# Designing a minibinder against an archaeal ArsR

The target is the DNA-binding transcriptional repressor ArsR, from Archaea.

Target sequence: MNKISNKKNSKKKVPNNIHSPHKCLEVLGNEVRISIIQLLMKEELTVLEICKKLNKEQSLISHSLKQLRECSFVDYKKQGKQNVYYLKSKIFHDKNKTLIEMFIEHSNKYCKNKK

Starting design: SIKMQIKILKKMHAKKFRELARLVKAYMDNGHDPDIFKKAEGVGDQAQYLFRRIMELDDILDQ

Predicted structure:
């Protein structure tokens, strides 16, 4: 238990997914947030790099990244003083699965109290 | 233009995700009804197609 909890499995599904599954799909129902996903499919980027590529204000991009992160679609890692964002979810990568199959796997992995 | 096509496709794609969200909620609220799941699969396929099309057009612009 503890090892699993403390290392992986607890931590692990730990994600800060505070929304029900359908709410996370609503988060993807936005042009800016989809554009962020498409950029991150190609490379890992900081907030400022995303702002420049989309020609959008930092407040909008930061808010959008927060929404995406709350549903475990993206996360970041520190490189020096900057947070570099990347796709956490595989919902966008597996061409051998339908979108709904990938989303069910995403939800099972990151949504602990789903019904 | 390719840029305009991408803009239109992104709007359509966003609408498909909102429709999919409604179907997933209905599926969960109705005992995982397989008929609702089948509809969700169809909408998901449409969203996936739109996503791939947008990425293809974006790659053309990068050339």
């Amino acid at each position: 238990m503890n090892k699993i909890s403390n290392k992986k499995n607890s931590k692990k599904k730990v994600p800060n997914n505070i929304h029900s599954p359908h709410k996370c799909l609503e988060v993807l129902g936005n042009e800016v947030r989809i554009s962020i996903i498409q950029l991150l499919m190609k490379e890992e980027l900081t907030v400022l790099e995303i702002c420049k590529k989309l020609n959008k204000e930092q407040s909008l991009i930061s808010h959008s990244l927060k929404q995406l992160r709350e549903c475990s679609f993206v996360d970041y890692k520190k490189q020096g003083k900057q947070n570099v964002y990347y796709l956490k979810s595989k919902i966008f990568h597996d061409k051998n699965k339908t979108l709904i199959e990938m989303f069910i796997e995403h939800s099972n992995k990151y949504c602990k109290n789903k019904k | 233009s390719i840029k305009m096509q991408i803009k239109i496709l992104k709007k359509m794609h966003a609408k498909k995700f909102r429709e999919l969200a409604r179907l997933v909620k209905a599926y969960m609220d109705n005992g995982h009804d397989p008929d609702i799941f089948k509809k969700a699969e169809g909408v998901g396929d449409q969203a996936q197609y739109l996503f791939r099309r947008i990425m293809e057009l974006d790659d053309i612009l990068d050339q």

Every structure and binding outcome described here is a computational prediction, and none has been measured.

## The hydrophobic center

The first mutant changes Gly44 to Met in the binder's helix 2, where the glycine only grazes target Leu99. Computed binding goes down sharply. The methionine packs against target Leu99 and Ile100, but binder Phe17 loses Leu99, and binder Gln48 loses its hydrogen bonds to the backbone of target Lys97 and Leu99. Glycine probably lets the helix approach closely enough for these bonds to form.

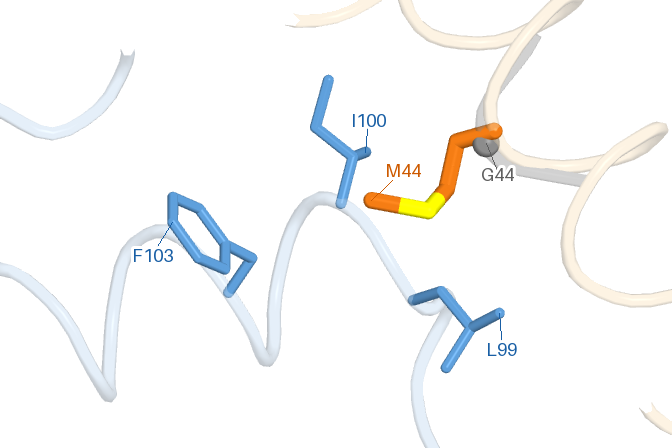
Gly44 to Met near target Leu99, Ile100 and Phe103, with the old side chain in gray, the new one in orange and target residues in blue. These views use one predicted model apiece and draw its polar contacts as dashes; some don't hold up in repeat predictions, and the text doesn't count them.

In helix 1, the next mutant takes Phe17 to Leu. The ring lies against target Leu25, Leu28, Ile34 and Leu99. The modelled interaction is about as strong as before, and the working design keeps Phe17. Leucine reaches only target Leu28 and Gly29, so the contacts alone do not explain why it does as well.

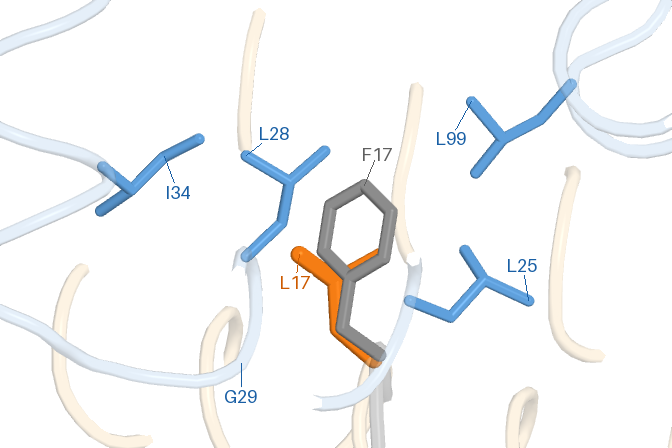
Phe17 to Leu among target Leu25, Leu28, Gly29, Ile34 and Leu99.

## Helix 1 along the target's His22 to Gly29

Binder Lys25 rests against target His22. Changing Lys25 to Asp is predicted to destabilize the complex. The aspartate still touches His22 and adds a hydrogen bond to it, while binder Phe17 loses target Ile34. A new hydrogen bond need not be a net gain, since a charged group gives up favorable contact with water to make it.

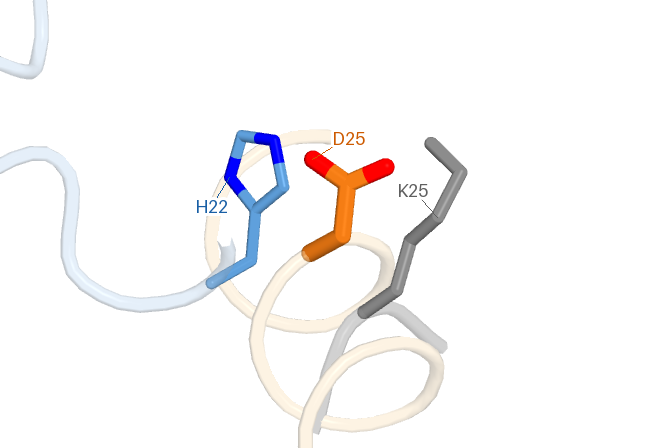
Lys25 to Asp beside target His22.

Another mutant shortens the same His22-facing side chain, Lys25 to Ala. Here the modelled interaction gets much weaker. Alanine retains contact with the histidine, but binder Gln48 no longer packs on target Thr98. Both substitutions suggest that lysine's long chain suits this spot, with aspartate's hydrogen bond perhaps offsetting part of the loss. Lys25 stays.

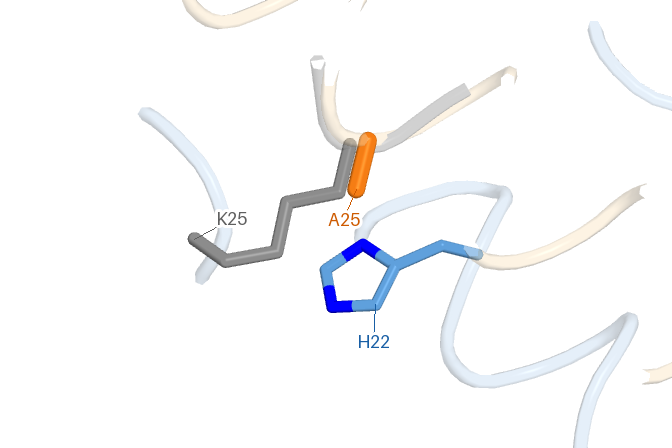
Lys25 to Ala beside target His22.

One turn earlier comes Ala21 to Ile, at a position nestled against target His22, Leu25 and Glu26. Computed binding falls steeply. The isoleucine keeps Leu25 and Glu26, but the whole binder shifts. It gains contacts with target Leu99, Ile100 and Phe103, while binder Lys11 and Ala14 leave the target's Gly29 to Glu31 stretch. The branched side chain seems too bulky for the original fit.

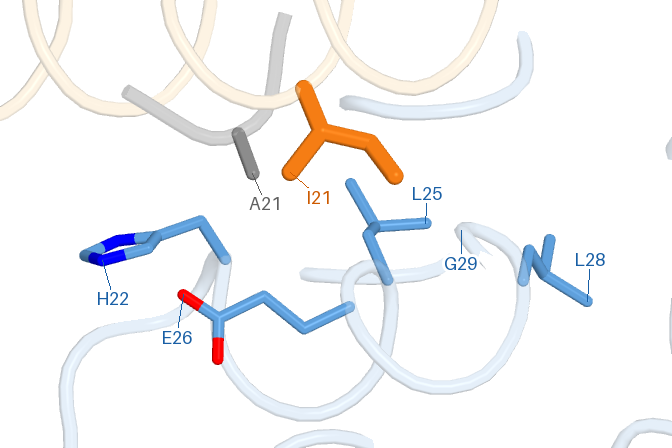
Ala21 to Ile near target His22, Leu25, Glu26, Leu28 and Gly29.

Binder Arg18 packs on Gly29, in a target loop, and hydrogen-bonds to its backbone. With Arg18 to Tyr, predicted stability hardly changes. The tyrosine gives up Gly29 and lies on target Glu26, which binder Ala21 stops touching. The new packing may roughly balance the lost bond, and the working design keeps its arginine.

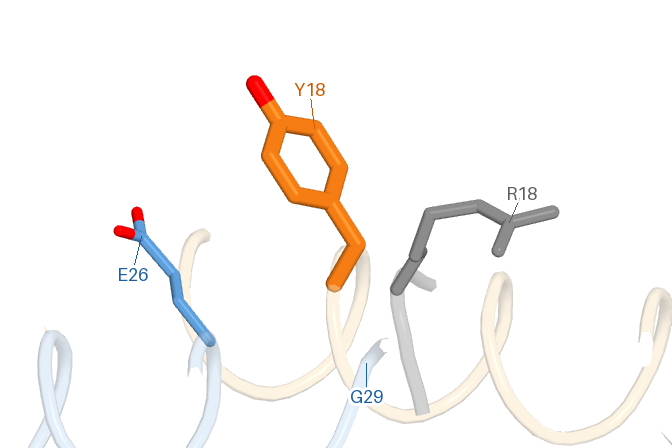
Arg18 to Tyr near target Glu26 and Gly29.

Farther along helix 1, the mutation Met28 to Glu replaces a residue with no steady target contact. Computed binding goes up, and this mutant becomes the working design. The glutamate only brushes target Pro21 and His22, too little to explain the gain. Possibly a charged side chain suits this edge better, or is attracted to the lysine-rich target.

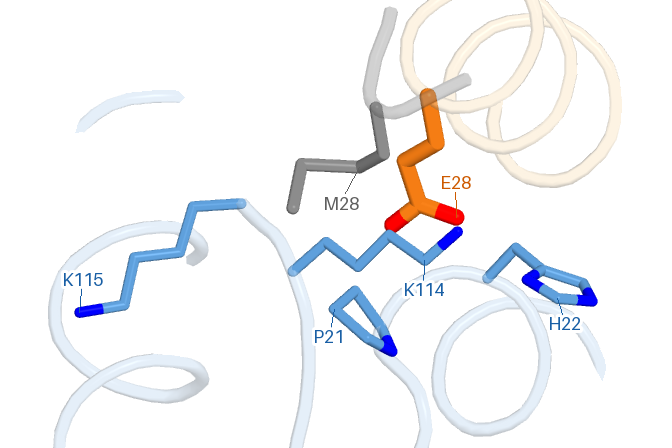
Met28 to Glu near target Pro21, His22, Lys114 and Lys115.

## Around the target's Leu99, Ile100 and Glu31

Back in helix 2, Gly44 to Glu alters the binder residue that skims target Leu99. The mutation is predicted to destabilize the complex severely. Glutamate packs on target Thr98, Leu99 and Ile100 and bonds to the Leu99 backbone, and binder Glu28 gains a hydrogen bond to target His22. However, binder Gln48 loses Thr98 and its backbone hydrogen bonds. A nonpolar and a charged replacement both disrupt Gln48, which points to lack of room. Gly44 remains.

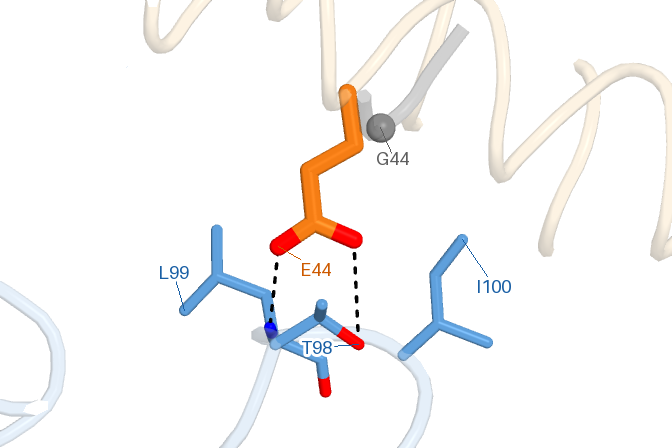
Gly44 to Glu beside target Thr98, Leu99 and Ile100.

Early in helix 1, binder Lys10 hydrogen-bonds to target Ser35. The next mutant changes Lys10 to Ile. The modelled interaction gets stronger, so Ile10 joins Glu28 in the working design. Isoleucine packs against target Glu31 and Ile34, and binder Ala14 now reaches Glu31 too. Covering this nonpolar surface is probably worth more than a hydrogen bond from a flexible lysine.

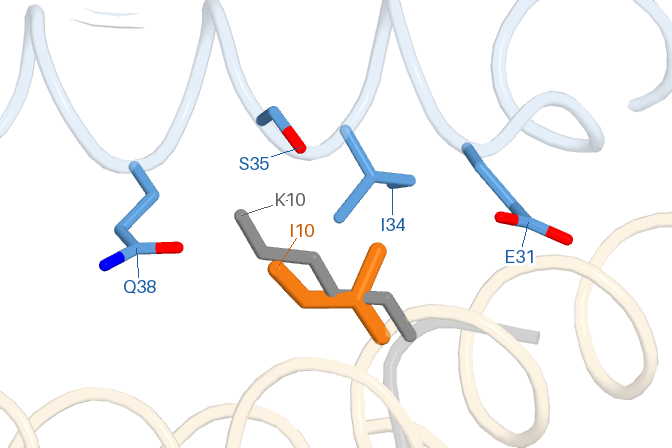
Lys10 to Ile near target Glu31, Ile34, Ser35 and Gln38.

A combined mutant carries Ala14 to Lys, Asp35 to Lys and Tyr49 to Phe. Binder Ala14 sits against target Gly29, Asn30 and Glu31, whereas the other two, in helix 2, have no lasting contact. Computed binding drops a long way. Lys14 keeps the alanine's partners and forms a salt bridge with Glu31, but binder Phe17 loses target Ile34. Lys35 and Phe49 stay clear of the target. Crowding at position 14 is plausible, though this mutant cannot separate the three effects.

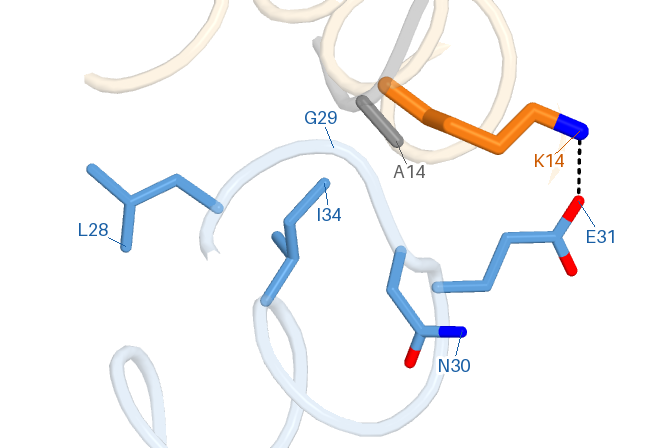
Ala14 to Lys near target Leu28, Gly29, Asn30, Glu31 and Ile34.

His13 to Phe, Leu20 to Tyr and Glu41 to Ser also come together. In the working design, His13 touches target Ile34, Leu20 touches target Leu25 and Ile100, and Glu41 in helix 2 touches Ile100. The modelled interaction becomes far weaker. Both new rings keep their predecessors' partners, while the serine loses contact. Binder Ala14, Phe17 and Phe37 separate from target Glu31, Ile34 and Ile100, respectively. The larger side chains may prop the interface open, but no single mutation can be blamed.

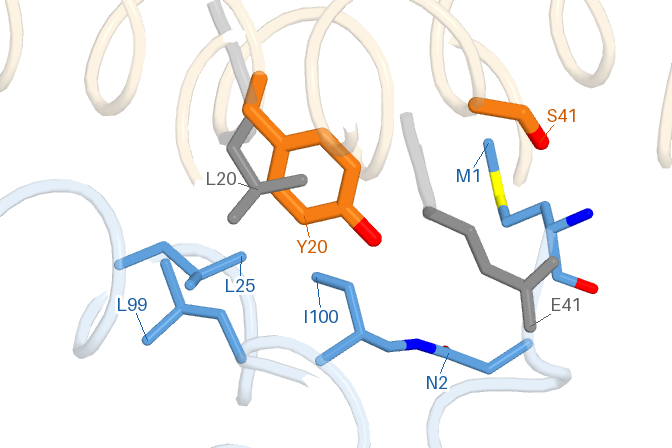
Leu20 to Tyr and Glu41 to Ser near target Leu25, Leu99 and Ile100.

Ala40 to Ile enlarges a helix 2 residue that scarcely reaches target Ile100. Computed binding holds about level, and Ala40 stays. The isoleucine does pack on Ile100, but binder Glu41 loses that contact, and binder Phe51 and Met55 lose target Ile37 and Gln38, respectively. The local gain appears to be canceled elsewhere along the helix.

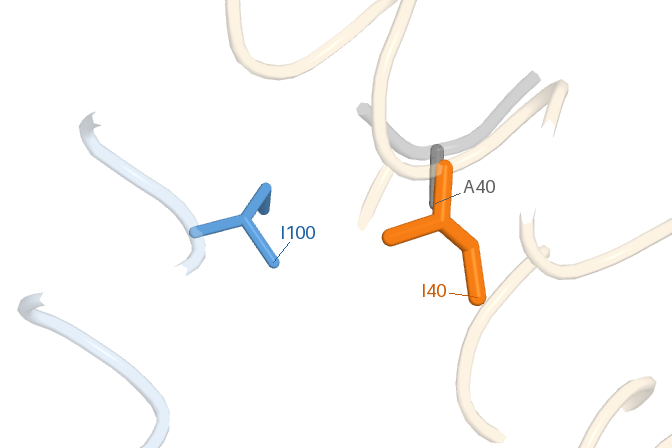
Ala40 to Ile beside target Ile100.

Ala14 to Lys now appears alone, replacing the binder methyl group that faces target Gly29, Asn30 and Glu31. It is predicted to destabilize the complex greatly. Again the salt bridge to Glu31 forms, and again binder Phe17 loses target Ile34. This mutation is therefore enough to produce a large drop like that of the earlier combination. Close fit against the loop likely matters more than pairing charges.

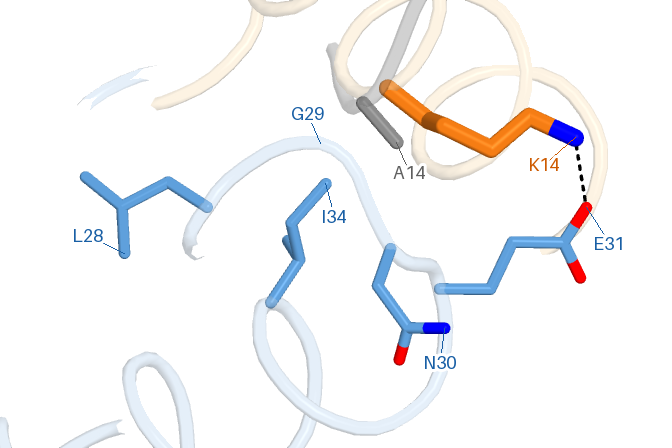
Ala14 to Lys on its own, near target Leu28, Gly29, Asn30, Glu31 and Ile34.

Glu41 to Gln removes the charge from a binder side chain lying on target Ile100. The modelled interaction is essentially unchanged, and the mutation is not carried forward. Glutamine makes the same contact, suggesting that it relies on the carbon chain both residues share.

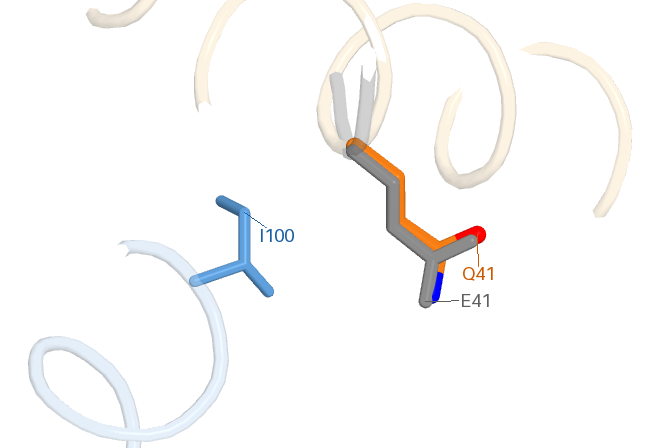
Glu41 to Gln beside target Ile100.

## The contact face of helix 1 and its surroundings

The next mutant combines Lys11 to Leu, Arg18 to Leu and Leu20 to Trp. Lys11 packs on target Glu31, Arg18 bonds to the backbone of target Gly29, and Leu20 lies against target Leu25 and Ile100. Computed binding goes down drastically. No reliable placement of the binder emerges, so new contacts cannot be assigned. Tryptophan may be too large, or losing two charged residues may matter, but the cause is unresolved.

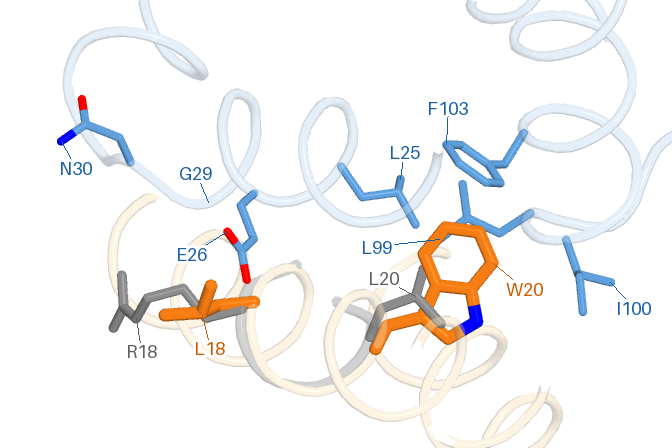
Leu20 to Trp and Arg18 to Leu, in an uncertain pose, near target Leu25, Glu26, Gly29, Leu99 and Ile100.

Binder Tyr27 has no consistent partner on the target. Changing Tyr27 to Gln leaves predicted stability about where it was. Glutamine also makes no steady contact, although neighboring Glu28 now packs on target His22 and bonds to its backbone. Those additions bring no clear benefit, and the working design retains Tyr27.

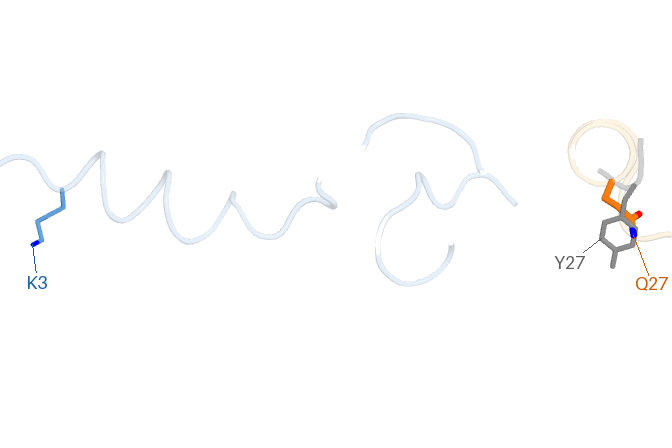
Tyr27 to Gln, with target Lys3.

Another mutant brings together Ile10 to Glu, Ala21 to Ser and Glu41 to Gln. Ile10 covers target Glu31 and Ile34, Ala21 meets target Leu25 and Glu26, and Glu41 touches target Ile100. The modelled interaction gets weaker. Glu10 trades its packing for a hydrogen bond to target Ser35, Ser21 adds one to the backbone of target His22, and Gln41 keeps Ile100. Since Gln41 alone is neutral, suspicion falls on the other two. Lost packing at position 10 would fit the earlier comparison with lysine, though serine may contribute.

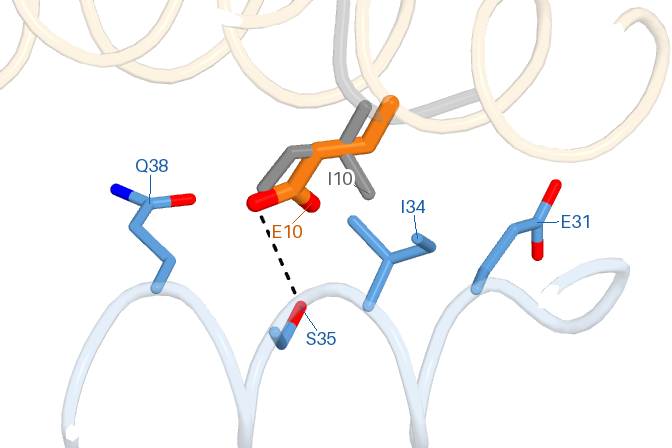
Ile10 to Glu near target Glu31, Ile34, Ser35 and Gln38.

Met4 to Asn, His13 to Leu and Arg53 to Lys make up the next mutant. Of these binder residues, only His13 steadily touches the target, at Ile34. The set is predicted to stabilize the complex, and all three enter the working design. Leu13 packs on Ile34, while Asn4 and Lys53 make no steady contact. Binder Ala14 loses target Glu31, and binder Phe17 loses target Leu25. Leucine may be a better nonpolar partner for Ile34, but its share of the gain is not isolated.

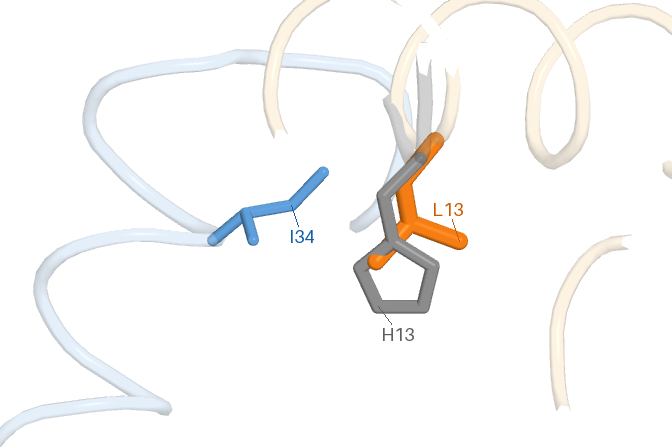
His13 to Leu beside target Ile34.

Phe17 to Val, Ala21 to Gly and Glu41 to Asp each shorten a binder side chain. At this stage Phe17 contacts target Leu28, Ile34, Phe92 and Leu99, Ala21 contacts target Leu25 and Glu26, and Glu41 just grazes target Ile100. Computed binding goes down by a wide margin. Val17 touches target Leu25, Leu28 and Gly29, Gly21 only skims target His22 and Leu25, and Asp41 loses contact. Binder Ala14 also leaves Gly29, and the backbone bonds from binder Gln48 to target Lys97 and binder Asp58 to target Lys42 disappear. The interface is probably underfilled, and glycine may loosen helix 1, but the effects cannot be separated.

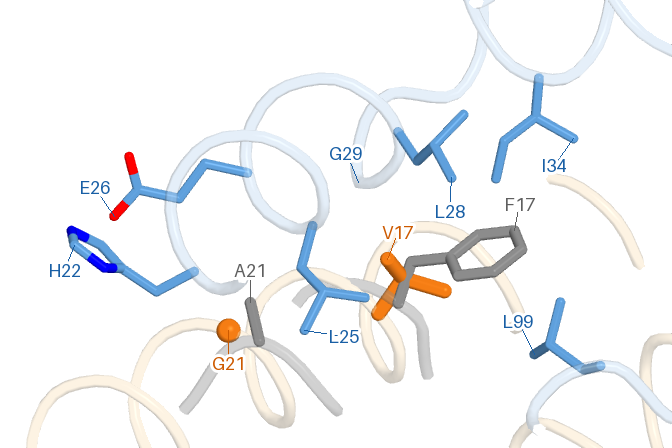
Phe17 to Val and Ala21 to Gly near target His22, Leu25, Leu28, Ile34 and Leu99.

## The interface as a whole

The best design is the working design carrying Met4 to Asn, Lys10 to Ile, His13 to Leu, Met28 to Glu and Arg53 to Lys. Its computed binding is far above that of the start, and its interface is predicted with confidence.

Final design: SIKNQIKILIKMLAKKFRELARLVKAYEDNGHDPDIFKKAEGVGDQAQYLFRKIMELDDILDQ

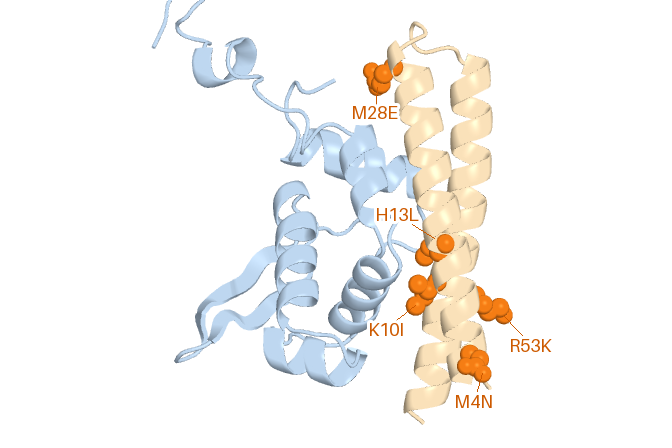
The final complex, with the target in pale blue, the binder in pale orange and side chains that differ from the start as orange spheres.

The predictions favor a binder that covers the target's hydrophobic surface with well-fitted nonpolar side chains. Binder Ile10 and Leu13 meet target Ile34, and binder Leu20 meets target Leu25 and Ile100. Phe17 sits in the center, where leucine also serves. At the edge near target His22, the predictions favor the long Lys25, and glutamate over methionine at position 28.

On helix 2, Gln48 bonds to the backbone of target Lys97 and Leu99. Binder Phe37 covers target Ile100 and Ile104, and binder Phe51 covers target Ile37, Met41 and Phe92. Binder Asp58, Asp59 and Asp62 form salt bridges with target Lys42. None of these binder positions is mutated here, so their importance is inferred from the models.

Where the two proteins approach most closely, the predictions favor small residues: alanine at binder positions 14 and 21, and glycine at 44. They disfavor bulk at these positions even when it adds packing, a hydrogen bond or a salt bridge, apparently because it displaces contacts elsewhere.